# Reading the interface of a minibinder and a BlaI/MecI/CopY regulator

A phenylalanine on a helix near the target's N terminus sits at the centre of this site, flanked by an aspartate, an arginine and a tyrosine. The target is a BlaI/MecI/CopY family transcriptional regulator from Mucilaginibacter, and its partner is a helical minibinder of 78 residues.

Target sequence: MTLSDEEFREEYKPLHIPSHFDPQDTQQNKAIYALAQIREGTADSVLKELETLQPGIVNEQVTALVKTTLVSLYNKGLIKGEEHNGQMHYNLSKITEANDGSTRH

Starting binder: SRAAKERLLRLAERYLKGGATKAQLRELAEIFKAIPSPFEQSAERIRSFIERVASEPNPSQADIEYAVESMLRLVEAQ

Modelled complex:
């Protein structure tokens, strides 16, 4: 079944990149913030950045969530991705013009 | 279909700057159909949303632009 219009708007809304790292934020937002800090990387690079931002955060559940989040955002076109050496490299460049800094009204 | 992808990207960006119209949305949708996508579920969802917006007599400008932007983002991510 296709999404309702309201569901579509929520699911495909422009990516919001948090301005600060908040340890009490959702894991999805933390992953987005970490990707923004490294600008480009694999899921493992994002996890390494998360561990730097919040020592002790990385475990099996967070690892799976980060990987799922990045794949989901990529599949929706909300982040860019390129395959290098059999690994996906995700980044926010080129797409970010439309995601947060839009001049449209 | 690299040519179709490049055409969609160029036109979508231009139309968004000028305030995309319903007719322009339909034009982009036809180009979008010709572009193979590894994101089949997202492509289907975007096409369904476009069909609903294009079928409205007076769709909101926000919905027209949302539809165009969604196509643009999906194609750019490839």

Every structure and every effect on binding here comes from computational prediction, and none is measured. Mutations are always in the binder. Each variant is built on the reference, the best design so far, and its mutations carry forward only if it outranks that design.

## The ends of the interface

Problem: Is the E56R/A77N variant expected to keep, gain or lose binding?

Solution: It is predicted to gain a great deal, and becomes the reference. Binder loop residue E56 has no steady contact, whereas R56 forms a salt bridge with target D5, despite lying near the positive target R9. On binder helix 4, A77 only rests against target G77, while N77 also reaches target I79 and K80 and hydrogen bonds to S93 and the G77 backbone. Either mutation could account for the gain.

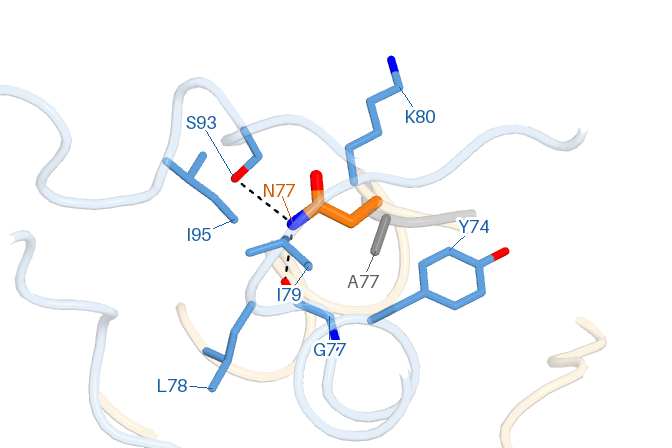
A77N near target G77, I79, K80 and S93, with the old side chain gray, the new one orange and target residues blue. In every panel, a dashed line is a polar contact in that particular model; the text goes by what most predictions agree on, which may be fewer bonds.

## The aromatic patch and its surroundings

Problem: True or false: F39M/Y66L makes the design a weaker binder.

Solution: False, it is predicted to bind more strongly, and both mutations carry forward. Binder loop residue M39 lies against target Y74 and N75, as F39 does. On binder helix 4, L66 keeps the tyrosine's packing with target F8, R9 and Y12 but gives up its hydrogen bonds to the target backbone. Binder I46 gains contact with target Y12, so better nonpolar packing may offset those bonds.

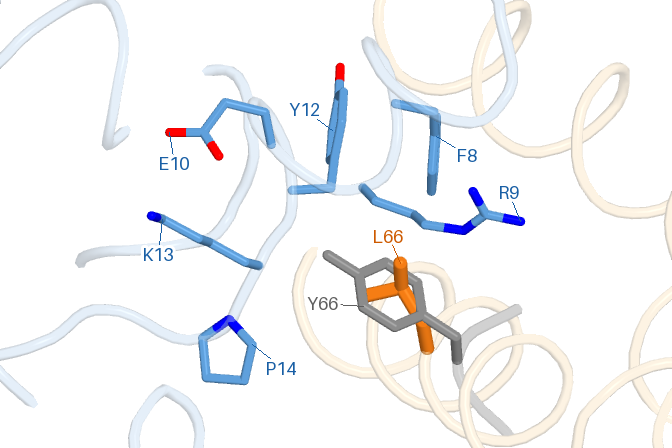
Y66L beside target F8, R9, Y12 and K13.

Problem: How does E13R/S55R alter recognition of the target?

Solution: Predicted recognition is about the same, and the reference stays. Neither position, on binder helices 1 and 3 respectively, holds a steady target contact before or after, which probably explains why the added positive charge matters little.

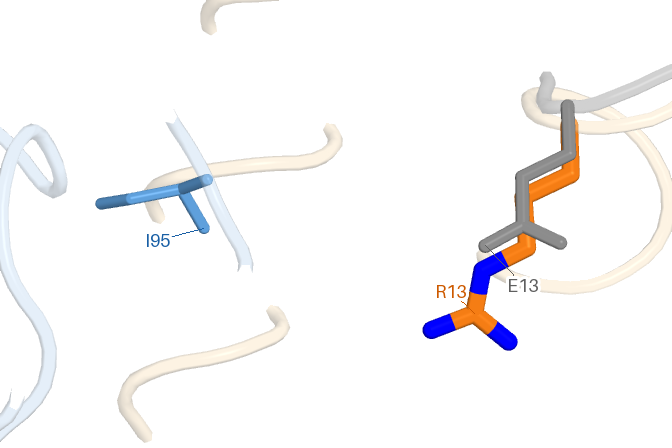
E13R, shown with target I95.

Problem: Does A29L/M39F/F49Y make the binder stick better?

Solution: Yes, modelled binding improves, and this becomes the reference. On binder helix 3, Y49 adds a hydroxyl while keeping a ring against target D5 and F8. The restored binder F39 still meets target Y74 and N75, and position 29 on helix 2 stays off the interface. Binder S70 gains contact with target F8 as binder L66 leaves target Y12. These small differences do not single out a cause.

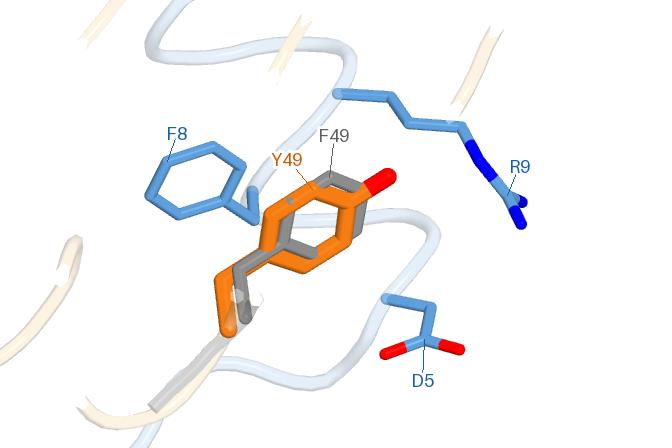
F49Y beside target D5, F8 and R9.

## Helix 3 and its neighbours

Problem: Should R52Y/R56N be expected to keep, gain or lose binding?

Solution: It is predicted to lose heavily. Binder R52, on helix 3, and R56 both form salt bridges with target D5, and R52 also hydrogen bonds to the target L3 backbone. Binder Y52 merely touches that aspartate, N56 has no steady partner, and the pose shifts. Losing the charge pairing is the likely cost.

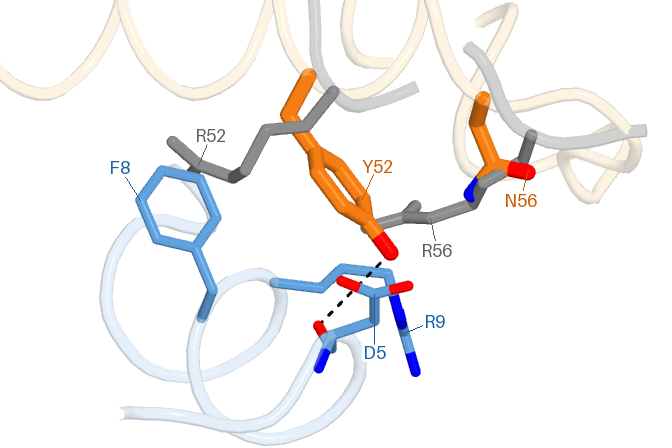
R52Y/R56N near target D5, F8 and R9, with the old binder laid onto the new pose.

Problem: True or false: Y49W/L66M weakens binding.

Solution: True, predicted binding is far weaker. Binder W49 keeps target F8 and hydrogen bonds to target D5, while binder M66 extends to target Y12 and K13. Binder R45 loses target F8, perhaps displaced by the larger ring, but the contacts alone explain the drop poorly.

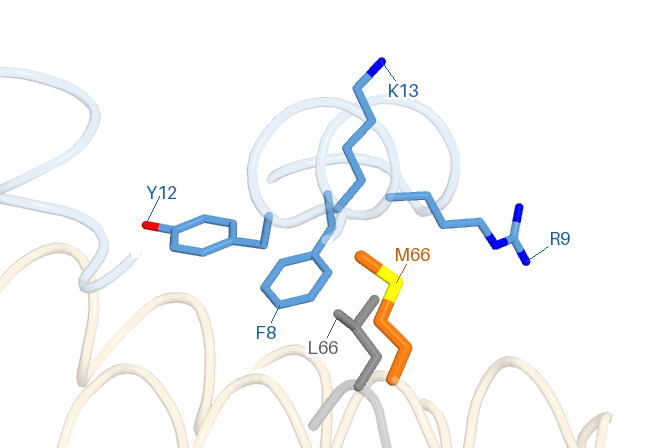
L66M beside target F8, R9, Y12 and K13.

Problem: What does S42Y/R52Q do to recognition?

Solution: Modelled recognition worsens sharply. The small binder S42, on helix 3, hydrogen bonds to target Y12 and the N75 backbone, whereas tyrosine loses both bonds and lies against target N75 and K76. Neutral binder Q52 only grazes target T2, L3 and D5, and binder R45 trades its packing for a salt bridge with target E11. Crowding and lost charge may both contribute.

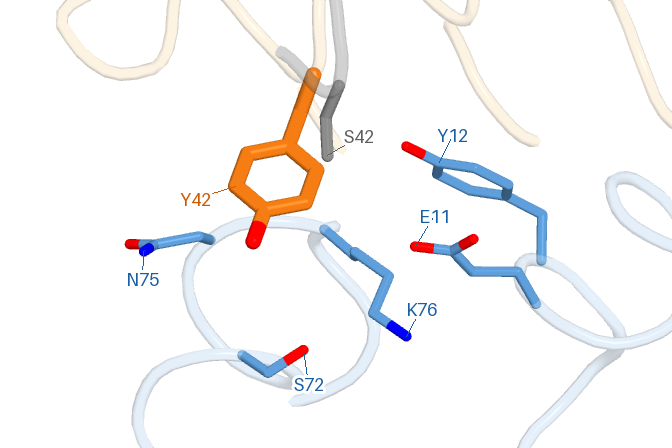
S42Y among target Y12, N75 and K76.

Problem: In your view, does F39L/R45K/E76D improve the binder's hold?

Solution: No, computed binding is much worse. Binder R45, on helix 3, spreads across target L3, F8 and Y12. Lysine, lacking arginine's flat guanidinium group, loses both rings, although it pairs with target E11. Binder L39 loses target Y74, while binder position 76 remains marginal. Reduced aromatic packing is a plausible cause.

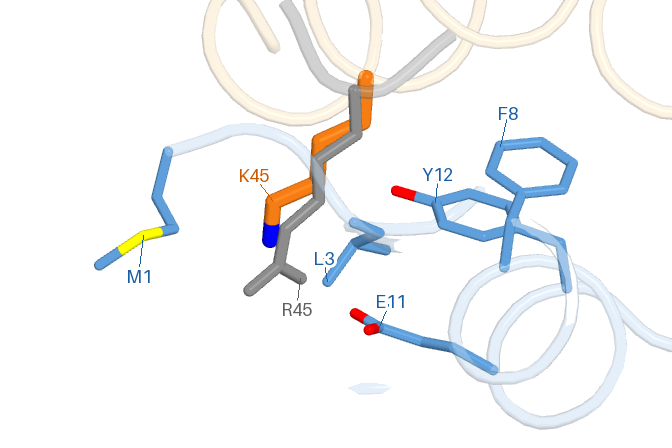
R45K beside target L3, F8, E11 and Y12.

Problem: Is I46W/Y49L likely to keep, gain or lose binding?

Solution: A large loss is predicted. In the reference, binder I46 on helix 3 fits against target F8 and Y12, and binder Y49 covers target D5 and F8. Enlarging one and shrinking the other may spoil that fit, but the variant cannot be placed reliably, so its contacts are unknown.

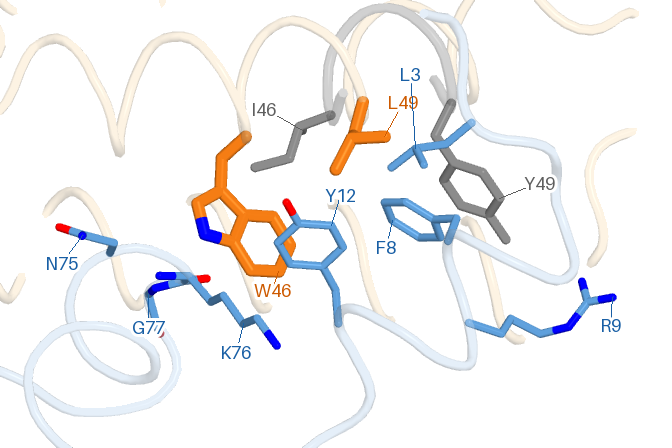
I46W/Y49L with target L3, F8, R9 and Y12.

## The charged edge of the target helix

Problem: True or false: R52K/D63N/L66R gives a weaker binder.

Solution: True, it is expected to be far weaker. Binder K52 keeps the bond to the target L3 backbone but loses the salt bridge with target D5. On helix 4, binder N63 exchanges a salt bridge with target R9 for a hydrogen bond to target D5. Binder R66 brings positive charge beside target R9 and K13, and the pose shifts. Together these suggest a poorer charge match.

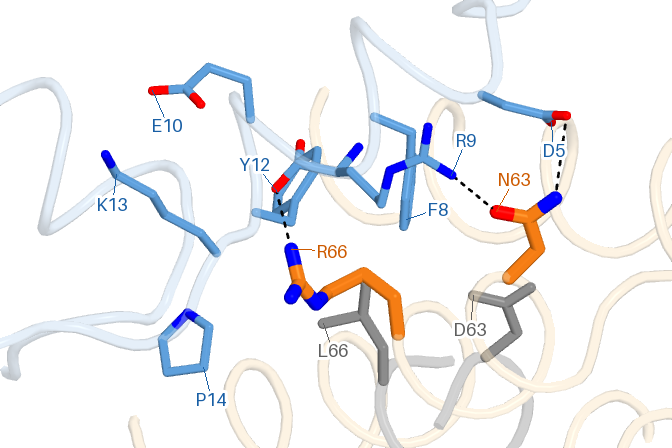
D63N/L66R near target D5, F8, R9 and K13.

Problem: How does R52F/R56D/D63R change the way the binder recognises the target?

Solution: Predicted recognition is much poorer, and no trustworthy arrangement emerges. The reference offers arginines to target D5 and an aspartate to target R9. The variant removes one of those charges and reverses the others, which probably turns attraction into repulsion.

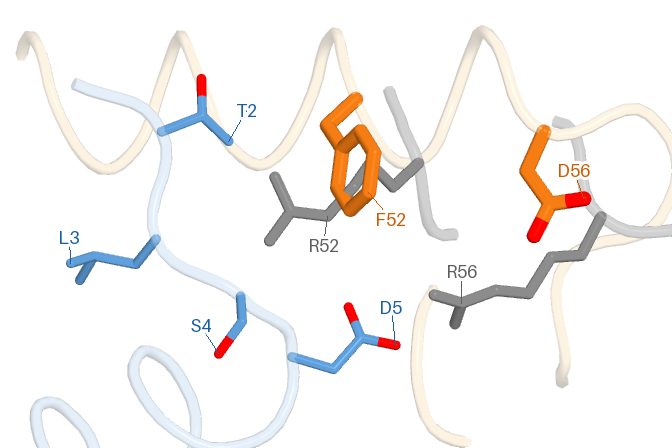
R52F/R56D with target T2, L3, S4 and D5.

Problem: Would Y49R/R56E/L66K help the binder stick to the target?

Solution: No, modelled binding falls steeply, leaving the pose uncertain. Binder Y49 and L66 both touch target F8 in the reference, and charged replacements are presumably costly to bury there. Binder E56 would also offer an acid to the acidic target D5.

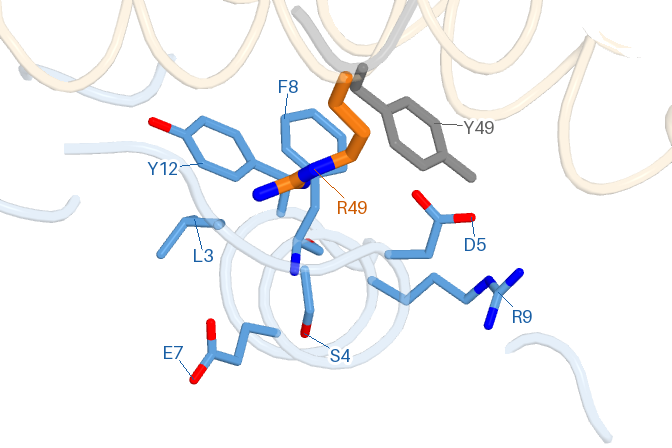
Y49R near target D5, F8 and R9, with the variant laid onto the reference pose.

Problem: Do you expect F39M/Y49H/R52K to keep, gain or lose binding?

Solution: The prediction is a severe loss. Each new side chain keeps its predecessor's target partners, so the direct contacts do not explain it. The cause may be indirect, since binder R45 loses target F8 and Y12, and binder D63 approaches the like charge of target D5.

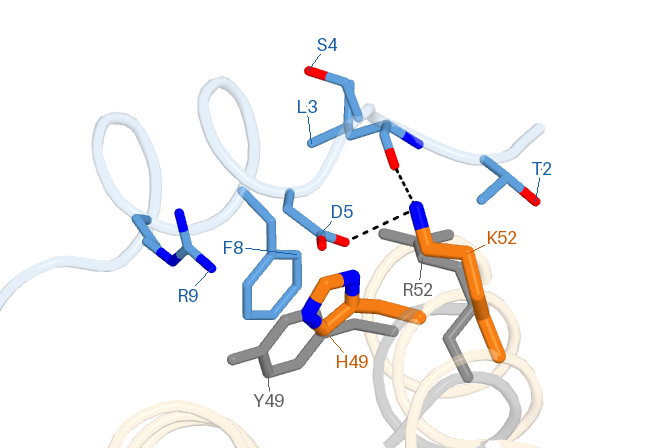
Y49H/R52K beside target L3, D5 and F8.

## The central helix and the target's loops

Problem: True or false: R45P/E76K loosens the binder's grip.

Solution: True, the predicted grip is much weaker. Binder P45 only brushes target L3, F8 and Y12, which arginine covers, and binder S42 loses its hydrogen bond to target Y12. Proline lacks a backbone NH and may distort helix 3. On helix 4, binder K76 now lies against target K80, so proline cannot take sole blame.

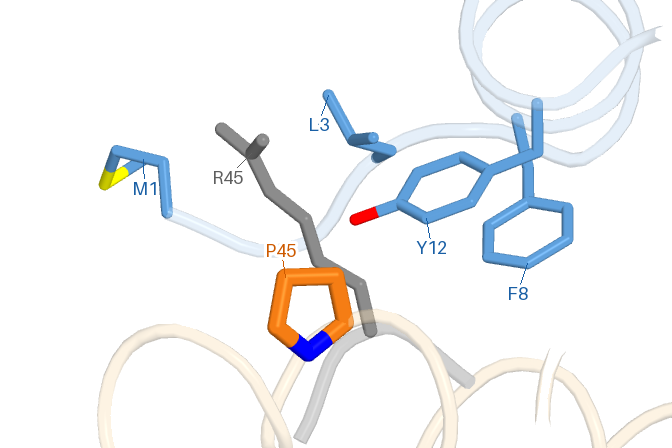
R45P beside target L3, F8 and Y12.

Problem: How is recognition affected by R52E/R73V?

Solution: It is predicted to deteriorate greatly. Binder E52 loses the arginine's links to target L3 and D5, plausibly through repulsion by the aspartate. On helix 4, binder V73 meets target L78 and I95 in place of P14 and G77. Binder R45 and I46 also lose some aromatic packing.

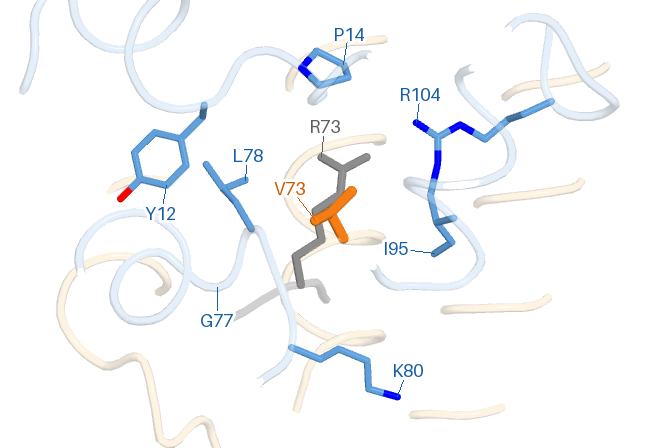
R73V near target P14, G77, L78 and I95.

Problem: Does R45Y/I46P/E76R make the binder hold on better?

Solution: No, computed binding is far worse. Binder Y45 gains target M1 and T2 but leaves Y12. Binder P46 keeps the isoleucine's partners yet may strain helix 3, and binder R76 sits near the positive target K80. Binder F39 also loses target Y74 and N75, suggesting a broad disturbance.

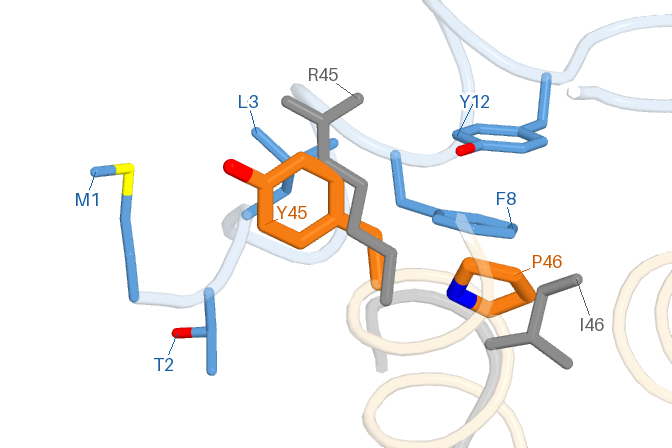
R45Y/I46P beside target M1, T2, L3, F8 and Y12.

Problem: Is the F39D/E69D variant expected to keep, gain or lose binding?

Solution: It is expected to lose a great deal. Binder D39 keeps target N75 but loses Y74, whose ring probably suits a nonpolar partner better. Shortening binder E69, on helix 4, removes only a faint touch on target P14. Position 39 is the likelier cause, though the two are not separated.

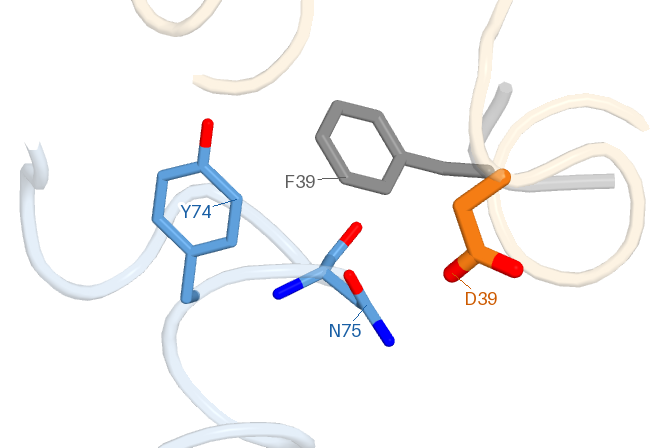
F39D beside target Y74 and N75.

## The whole interface

The best design is the A29L/M39F/F49Y variant. Relative to the start it carries A29L/F49Y/E56R/Y66L/A77N, and it is predicted to bind far better, with a confidently modelled interface.

Final binder: SRAAKERLLRLAERYLKGGATKAQLRELLEIFKAIPSPFEQSAERIRSYIERVASRPNPSQADIELAVESMLRLVENQ

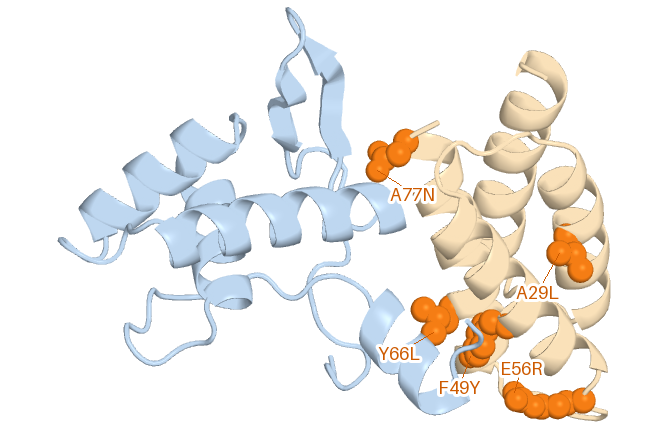
The final complex, with the target pale blue, the binder pale orange and side chains that differ from the start as orange spheres.

Because the mutations come in groups, preferences at single positions are inferences. Around target F8 and Y12, the predictions favor close packing from binder R45, I46, Y49 and L66, with a small hydrogen bonding serine at 42 and another serine at 70. Beside this patch they favor matched charges: binder arginines at 52 and 56 for target D5, and an aspartate at 63 for target R9.

Along target Y74 to I79, they favor phenylalanine or possibly methionine at binder position 39, and an asparagine at 77 that bonds to the target backbone, supported by packing from binder R73 and L74.

The predictions argue against removing or reversing the paired charges, putting proline in helix 3, enlarging binder positions 42 or 46, and placing charge at 39, 49 or 66. Even mild swaps, such as lysine at binder 45 or 52 and tryptophan or histidine at 49, appear only in variants predicted to bind far worse.